# Designing a nanobody against a DUF4160 domain-containing protein

The target is a DUF4160 domain-containing protein from the Bacteroidota/Chlorobiota group.

Target sequence: MPTILLILGWRLFFYANEGNEPIHIHARKAEMECKYWLDTDTFDVKEAFTSNMNQQSKKEIKKIIYEHFDYIVSEWSKFFKK

Starting nanobody, numbered sequentially: EVQLVESGGGLVQPGGSLRLSCAASGFEFDLWGMSWVRQAPGKGLEWIGRIKSSGSTDYNPSLQSLVTISRDNSKNTLYLQMNSLRAEDTATYYCARTLGPTLKRGRYWGQGTTVTVSS

Predicted complex (target, then binder):
């Protein structure tokens, strides 16, 4: 599970066995965990799931994902498209 | 750094055809949707269409019969084929990464290539 970013207490990462899925990112902070799709056709961040999160924490992680959108897509390519 | 460079513009007679190219660099081209947009002199931006990362396309309904968007991921190049050109198709044509019909969230645009349709 490579860590892509550590920011504001969030760890953003990929699972190695998910390379056949659409582009996405997992994130964890304390008991909170989530998965978000990155839609490169629309520049949109869409929830796959969230656990132990409220609206503030969802807004926080989505803002981080949007700010680092290009970087996350680039790291996805490096990790899964050899 | 992300760069998009359009080419292939010029003078063409009414009824003619033209193919524009957009050379992309600085990003993983095959992972991103790509769009063509145009701006006629003195007018606002008009979305022409999009080709998704999957290769599927969607078009502005008013232009659908006149244009075809394609991509060659091995060459990092986006294409716009235009047929049966009319004077009102005179415009600067831009390629862009990730635009839809609302033209929102576009971060990367080329400088444009100018097409003039005139006898």
């Amino acid at each position: 599970m490579p860590t892509i970013l550590l920011i504001l207490g969030w760890r953003l990462f990929f699972y190695a066995n998910e390379g056949n899925e659409p582009i996405h990112i997992h994130a964890r902070k304390a008991e909170m965990e989530c998965k978000y799709w990155l839609d490169t056709d629309t520049f949109d961040v869409k929830e796959a799931f969230t656990s132990n999160m409220n609206q503030q924490s969802k807004k926080e992680i989505k803002k981080i994902i949007y700010e680092h959108f290009d970087y996350i897509v680039s790291e996805w390519s490096k990790f899964f498209k050899k | 750094e992300v760069q998009l460079v359009e080419s292939g513009g010029g003078l063409v007679q009414p009824g003619g055809s033209l193919r524009l190219s957009c050379a992309a660099s600085g990003f993983e081209f095959d992972l991103w949707g790509m769009s063509w947009v145009r701006q006629a002199p003195g007018k606002g931006l008009e979305w022409i269409g999009r080709i998704k990362s999957s290769g599927s396309t969607d078009y502005n309904p008013s232009l659908q019969s006149l244009v075809t968007i394609s991509r060659d991921n091995s060459k990092n190049t986006l294409y716009l084929q235009m047929n049966s050109l009319r004077a009102e198709d005179t415009a600067t044509y831009y390629c862009a990464r990730t635009l839809g019909p609302t033209l929102k969230r576009g971060r990367y645009w080329g400088q444009g290539t100018t097409v003039t349709v005139s006898s």

All structures and outcomes here come from computed predictions, not from measurements.

## 1. What does mutating the binder's Thr98 to Ser do?

Prediction: The modelled interaction gets stronger, and this variant becomes the template, the running best on which mutations are made. Ser98, in CDR3, keeps the hydrogen bond to the target's Thr40 backbone and the packing against Phe43. Contacts with Asp41 and Thr42 drop away, as do two made by the binder's Glu28 and Arg50, so the contacts do not explain the gain.

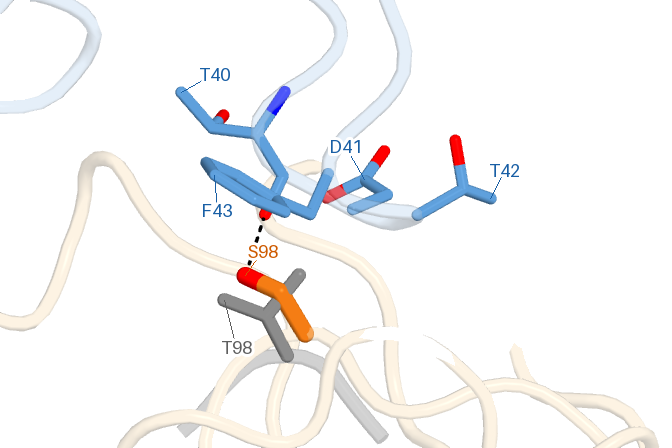
Thr98 to Ser, with the old side chain gray, the new one orange, and target Thr40, Asp41, Thr42 and Phe43 blue. Here and below, any dashes link polar atoms that lie close in one sampled model; the text goes by what most predictions agree on, which may be fewer bonds.

## 2. How does Arg97 to Asn in CDR3 fare?

Prediction: It is expected to hurt binding badly. Arg97 forms a salt bridge with Asp70 on a target helix, which the shorter, neutral Asn cannot do. That is a likely cause, though the variant cannot be placed reliably on the target.

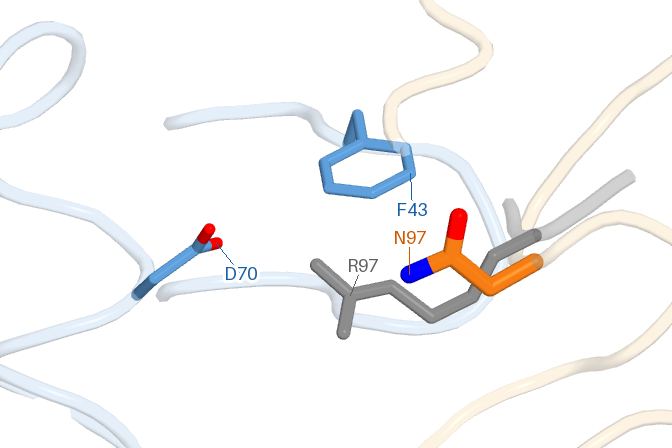
Arg97 to Asn, beside target Phe43 and Asp70.

## 3. What follows from Arg105 to Asn in CDR3?

Prediction: Modelled binding stays about level, and the template keeps Arg105. Arg lies against the target's Phe43 and Tyr66, while Asn reaches only Phe43, suggesting that the Tyr66 contact adds little.

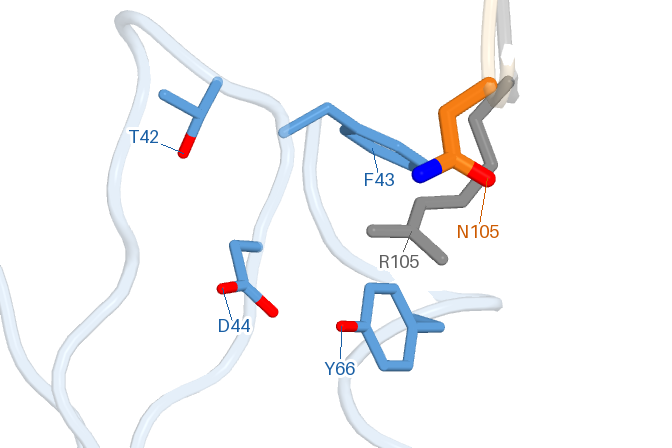
Arg105 to Asn, with target Thr42, Phe43, Asp44 and Tyr66.

## 4. What is the effect of Lys52 to His in CDR2?

Prediction: Little change in binding is expected, so Lys52 stays. Both side chains rest against the target's Asp41, a contact that apparently does not depend on lysine's full positive charge.

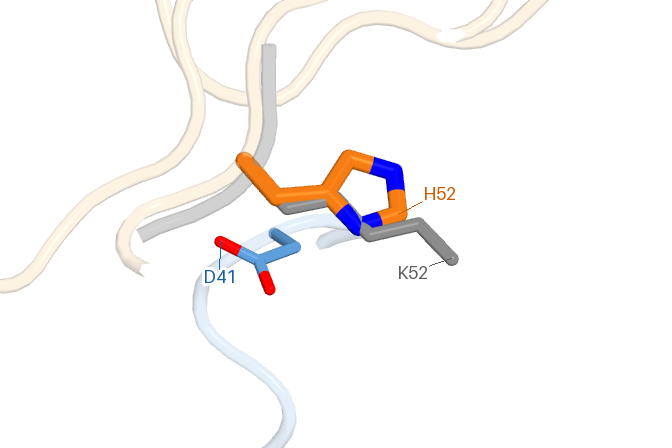
Lys52 to His, next to target Asp41.

## 5. What happens with Ser98 to Asn in CDR3?

Prediction: The modelled interaction gets weaker, and Ser98 is retained. Asn packs against the target's Asp41 but gives up the Thr40 backbone hydrogen bond and the Phe43 contact. Its longer side chain probably misplaces the polar group, and renewed packing of the binder's Glu28 on target Ser77 does not compensate.

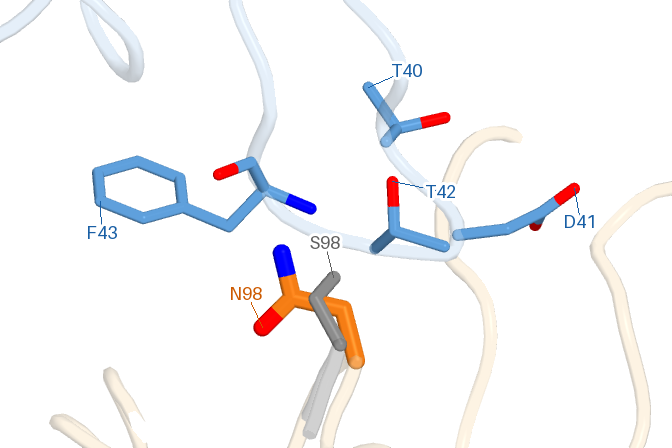
Ser98 to Asn, with target Thr40 through Phe43.

## 6. What does Arg97 to Asp in CDR3 do?

Prediction: This mutation is predicted to diminish binding sharply, so Arg97 remains. It replaces the salt-bridge partner of the target's Asp70 with another negative charge. Repulsion is plausible, but there is no trustworthy bound structure in which to check it.

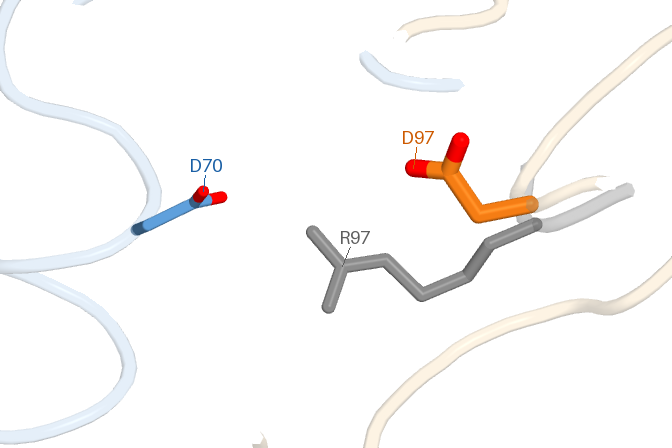
Arg97 to Asp, shown with target Asp70.

## 7. How does Glu28 to Ile in CDR1 fare?

Prediction: It is expected to help binding, and Ile28 joins the template. In this step's comparison, Glu28 has a hydrogen bond to the target's Ser77 and a salt bridge with Lys81. Ile only grazes Ser77, and the binder's Leu31 also loses its packing on Lys81. These losses leave the improvement unexplained.

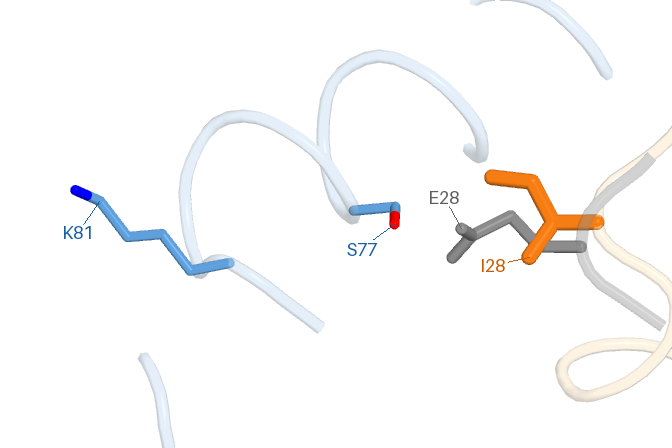
Glu28 to Ile, near target Ser77 and Lys81.

## 8. What comes of Arg105 to Gly in CDR3?

Prediction: The modelled interaction holds steady, and the template is unchanged. Here Arg105 packs against the target's Phe43, hydrogen-bonds to its backbone and forms a salt bridge with Asp44, whereas Gly just brushes Phe43. The polar contacts appear in only some models of Arg105, which may be why removing them costs so little.

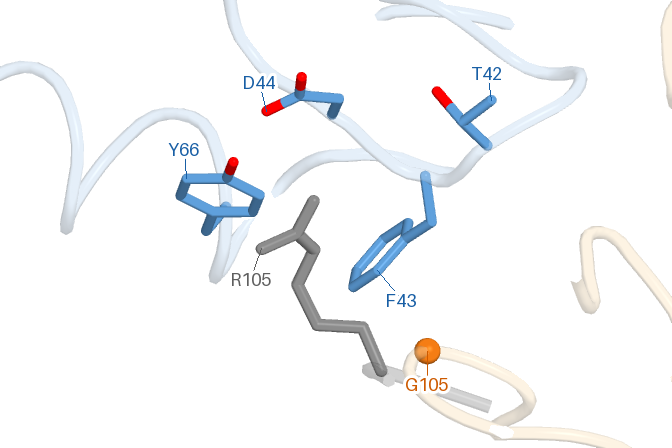
Arg105 to Gly, with target Thr42, Phe43, Asp44 and Tyr66.

## 9. What is the effect of Ser53 to Lys in CDR2?

Prediction: The mutation is predicted to boost binding and is carried forward. The binder's backbone hydrogen bond to target Asp41 persists, while the side-chain hydrogen bond gives way to a salt bridge. Lys also hydrogen-bonds to the target's Thr40. Its reach and positive charge seem well suited to this acidic loop.

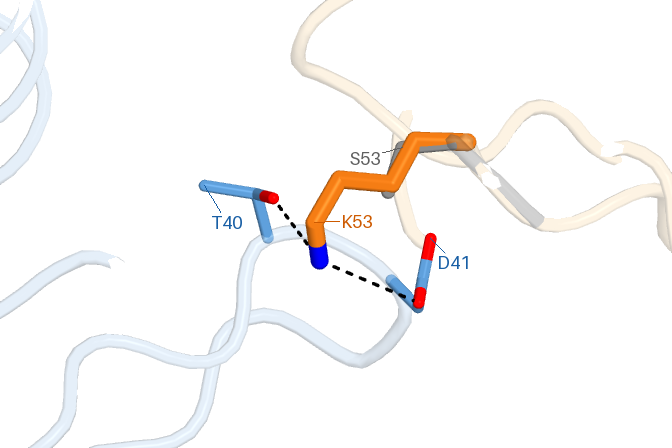
Ser53 to Lys, beside target Thr40 and Asp41.

## 10. What happens with Arg107 to Lys in CDR3?

Prediction: Computed binding is much the same, and Arg107 stays. Arg leans on the target's Phe43, while Lys makes no consistent contact, so this packing appears dispensable.

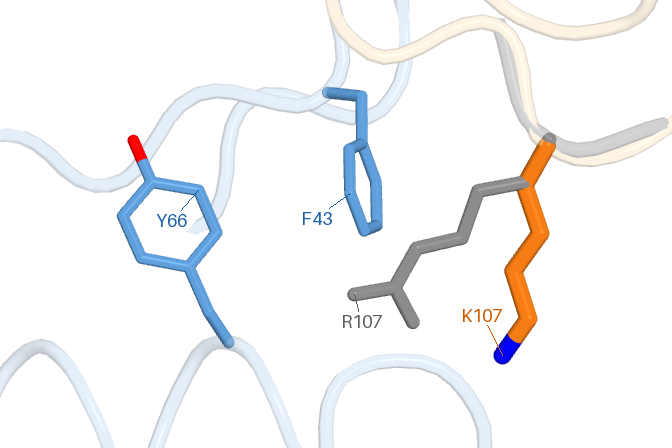
Arg107 to Lys, with target Phe43 and Tyr66.

## 11. What does Lys52 to Arg in CDR2 do?

Prediction: It is expected neither to help nor to hurt, leaving Lys52 in the template. Arg sits against the target's Asp41 just as Lys and His do, and its extra hydrogen-bond donors find no new partner on the target.

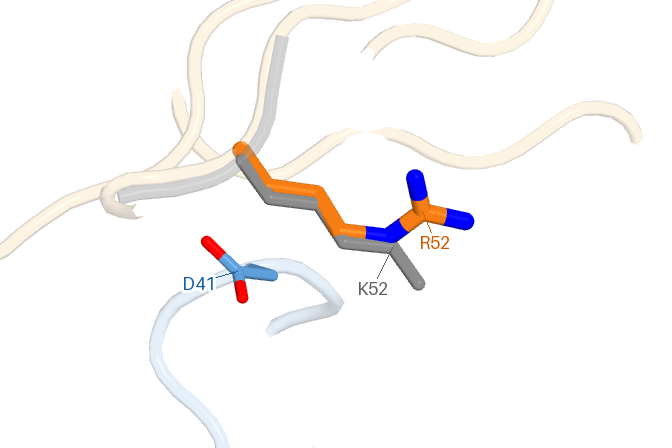
Lys52 to Arg, next to target Asp41.

## 12. What follows from Gly33 to Ser in CDR1?

Prediction: The modelled interaction gets much weaker, so Gly33 is kept. Glycine's backbone hydrogen-bonds to the target's Thr40 backbone and to Asp41. Ser keeps the first bond but trades the second for packing on Asp41 and a bond to its backbone. The binder's Arg50 also gains a bond to that backbone, while Ser98 loses its packing on target Thr42 and Phe43. Even a small side chain here may shift how the target loop is seated.

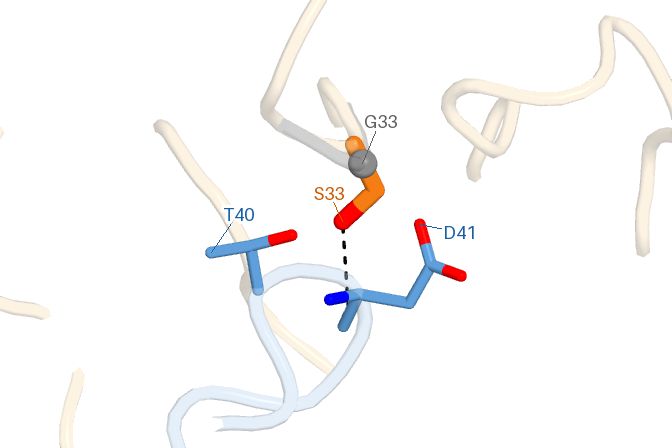
Gly33 to Ser, beside target Thr40 and Asp41.

## 13. How does Ser98 to Tyr in CDR3 fare?

Prediction: Binding is predicted to diminish greatly, and the template keeps Ser98. In the current model Ser packs against the target's Thr42 and Phe43. Tyr does too, but loses the hydrogen bond to the Thr40 backbone. Ser and Thr make that bond while Asn and Tyr do not, suggesting that this site needs a hydroxyl close to the main chain.

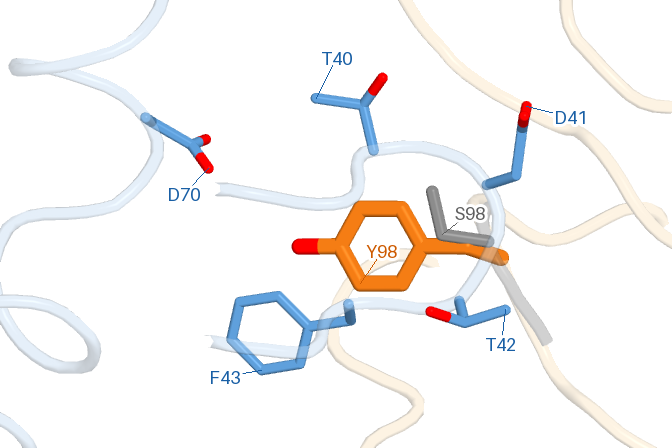
Ser98 to Tyr, with target Thr40 through Phe43 and Asp70.

## 14. What comes of Trp32 to Phe in CDR1?

Prediction: The modelled interaction hardly changes, so Trp32 remains. Phe preserves the packing against the target's Thr40, Phe69 and Val73, losing only Asp70. A smaller aromatic ring seems enough to cover this largely hydrophobic patch.

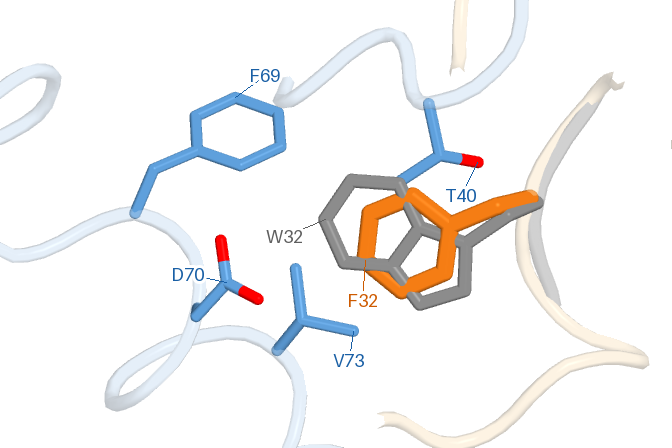
Trp32 to Phe, among target Thr40, Phe69, Asp70 and Val73.

## 15. What happens with Asp30 to Arg in CDR1?

Prediction: The modelled interaction gets stronger, and Arg30 enters the template. By this stage Asp30 has no stable contact with the target, whereas Arg hydrogen-bonds to the backbone of the target's C-terminal Lys82. A long, positive donor probably suits the chain end better than a short acid does.

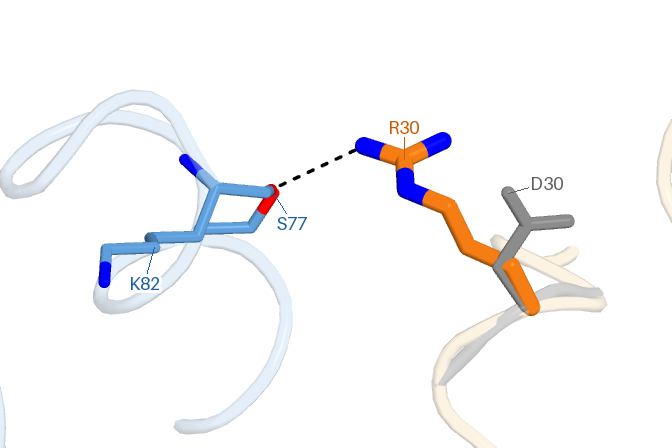
Asp30 to Arg, near target Ser77 and Lys82.

## 16. What does Gly33 to Glu in CDR1 do?

Prediction: It is expected to hurt binding severely and is not kept. The backbone bond to the target's Thr40 survives, but the hydrogen bond to Asp41 is replaced by packing. The binder's Leu31 gains contact with target Val73, while its Ser98 and Arg105 both lose their packing on target Phe43. Repulsion from Asp41 may contribute, but neutral Ser also fares badly, so crowding is the likelier shared cause.

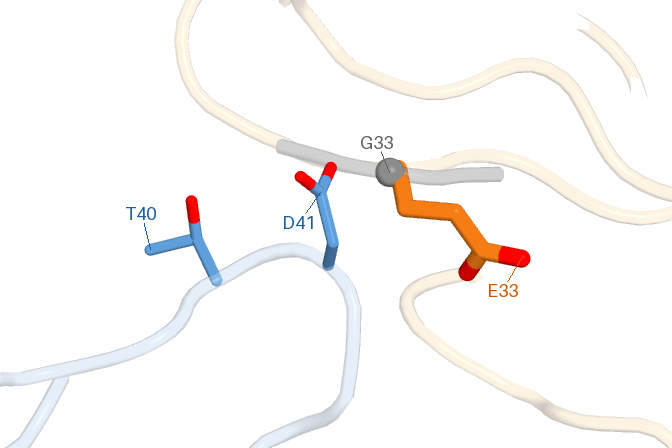
Gly33 to Glu, beside target Thr40 and Asp41.

## Which design comes out best?

The template from step 15 combines Glu28 to Ile, Asp30 to Arg, Ser53 to Lys and Thr98 to Ser. Its modelled interaction is far stronger than the starting design's, and its interface is predicted with confidence.

Final sequence: EVQLVESGGGLVQPGGSLRLSCAASGFIFRLWGMSWVRQAPGKGLEWIGRIKKSGSTDYNPSLQSLVTISRDNSKNTLYLQMNSLRAEDTATYYCARSLGPTLKRGRYWGQGTTVTVSS

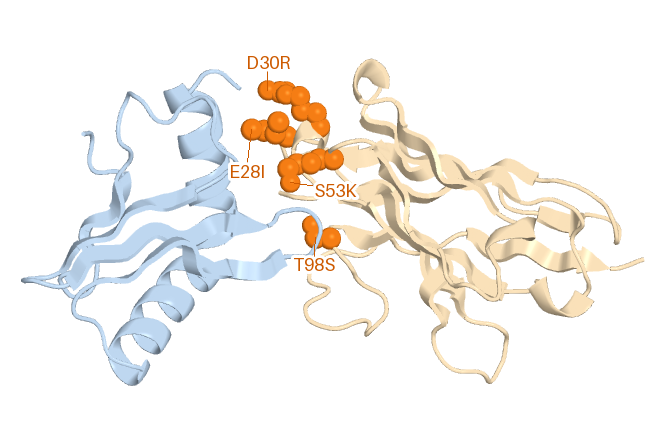
The whole final complex, with the target pale blue, the binder pale orange and the side chains that differ from the start as orange spheres.

## What does this target want from a binder?

The predictions favor a close fit to the target's Thr40 to Phe43 stretch from all three CDRs. On the binder, that means Gly at 33 for backbone hydrogen bonds, a small hydroxyl side chain at 98, preferably Ser, and Lys at 53 to pair with target Asp41. Along the target's helix, they favor the binder's Arg97 opposite Asp70, with Trp or Phe at 32 covering Phe69 and Val73. Near the target's C terminus, they prefer Arg at binder position 30 and, for unclear reasons, Ile over Glu at 28.

Binder positions 52, 105 and 107 tolerate the replacements tried, even where contacts disappear. The predictions argue against adding a side chain at 33, putting larger residues such as Asn or Tyr at 98, and replacing Arg97 with a short neutral or acidic residue.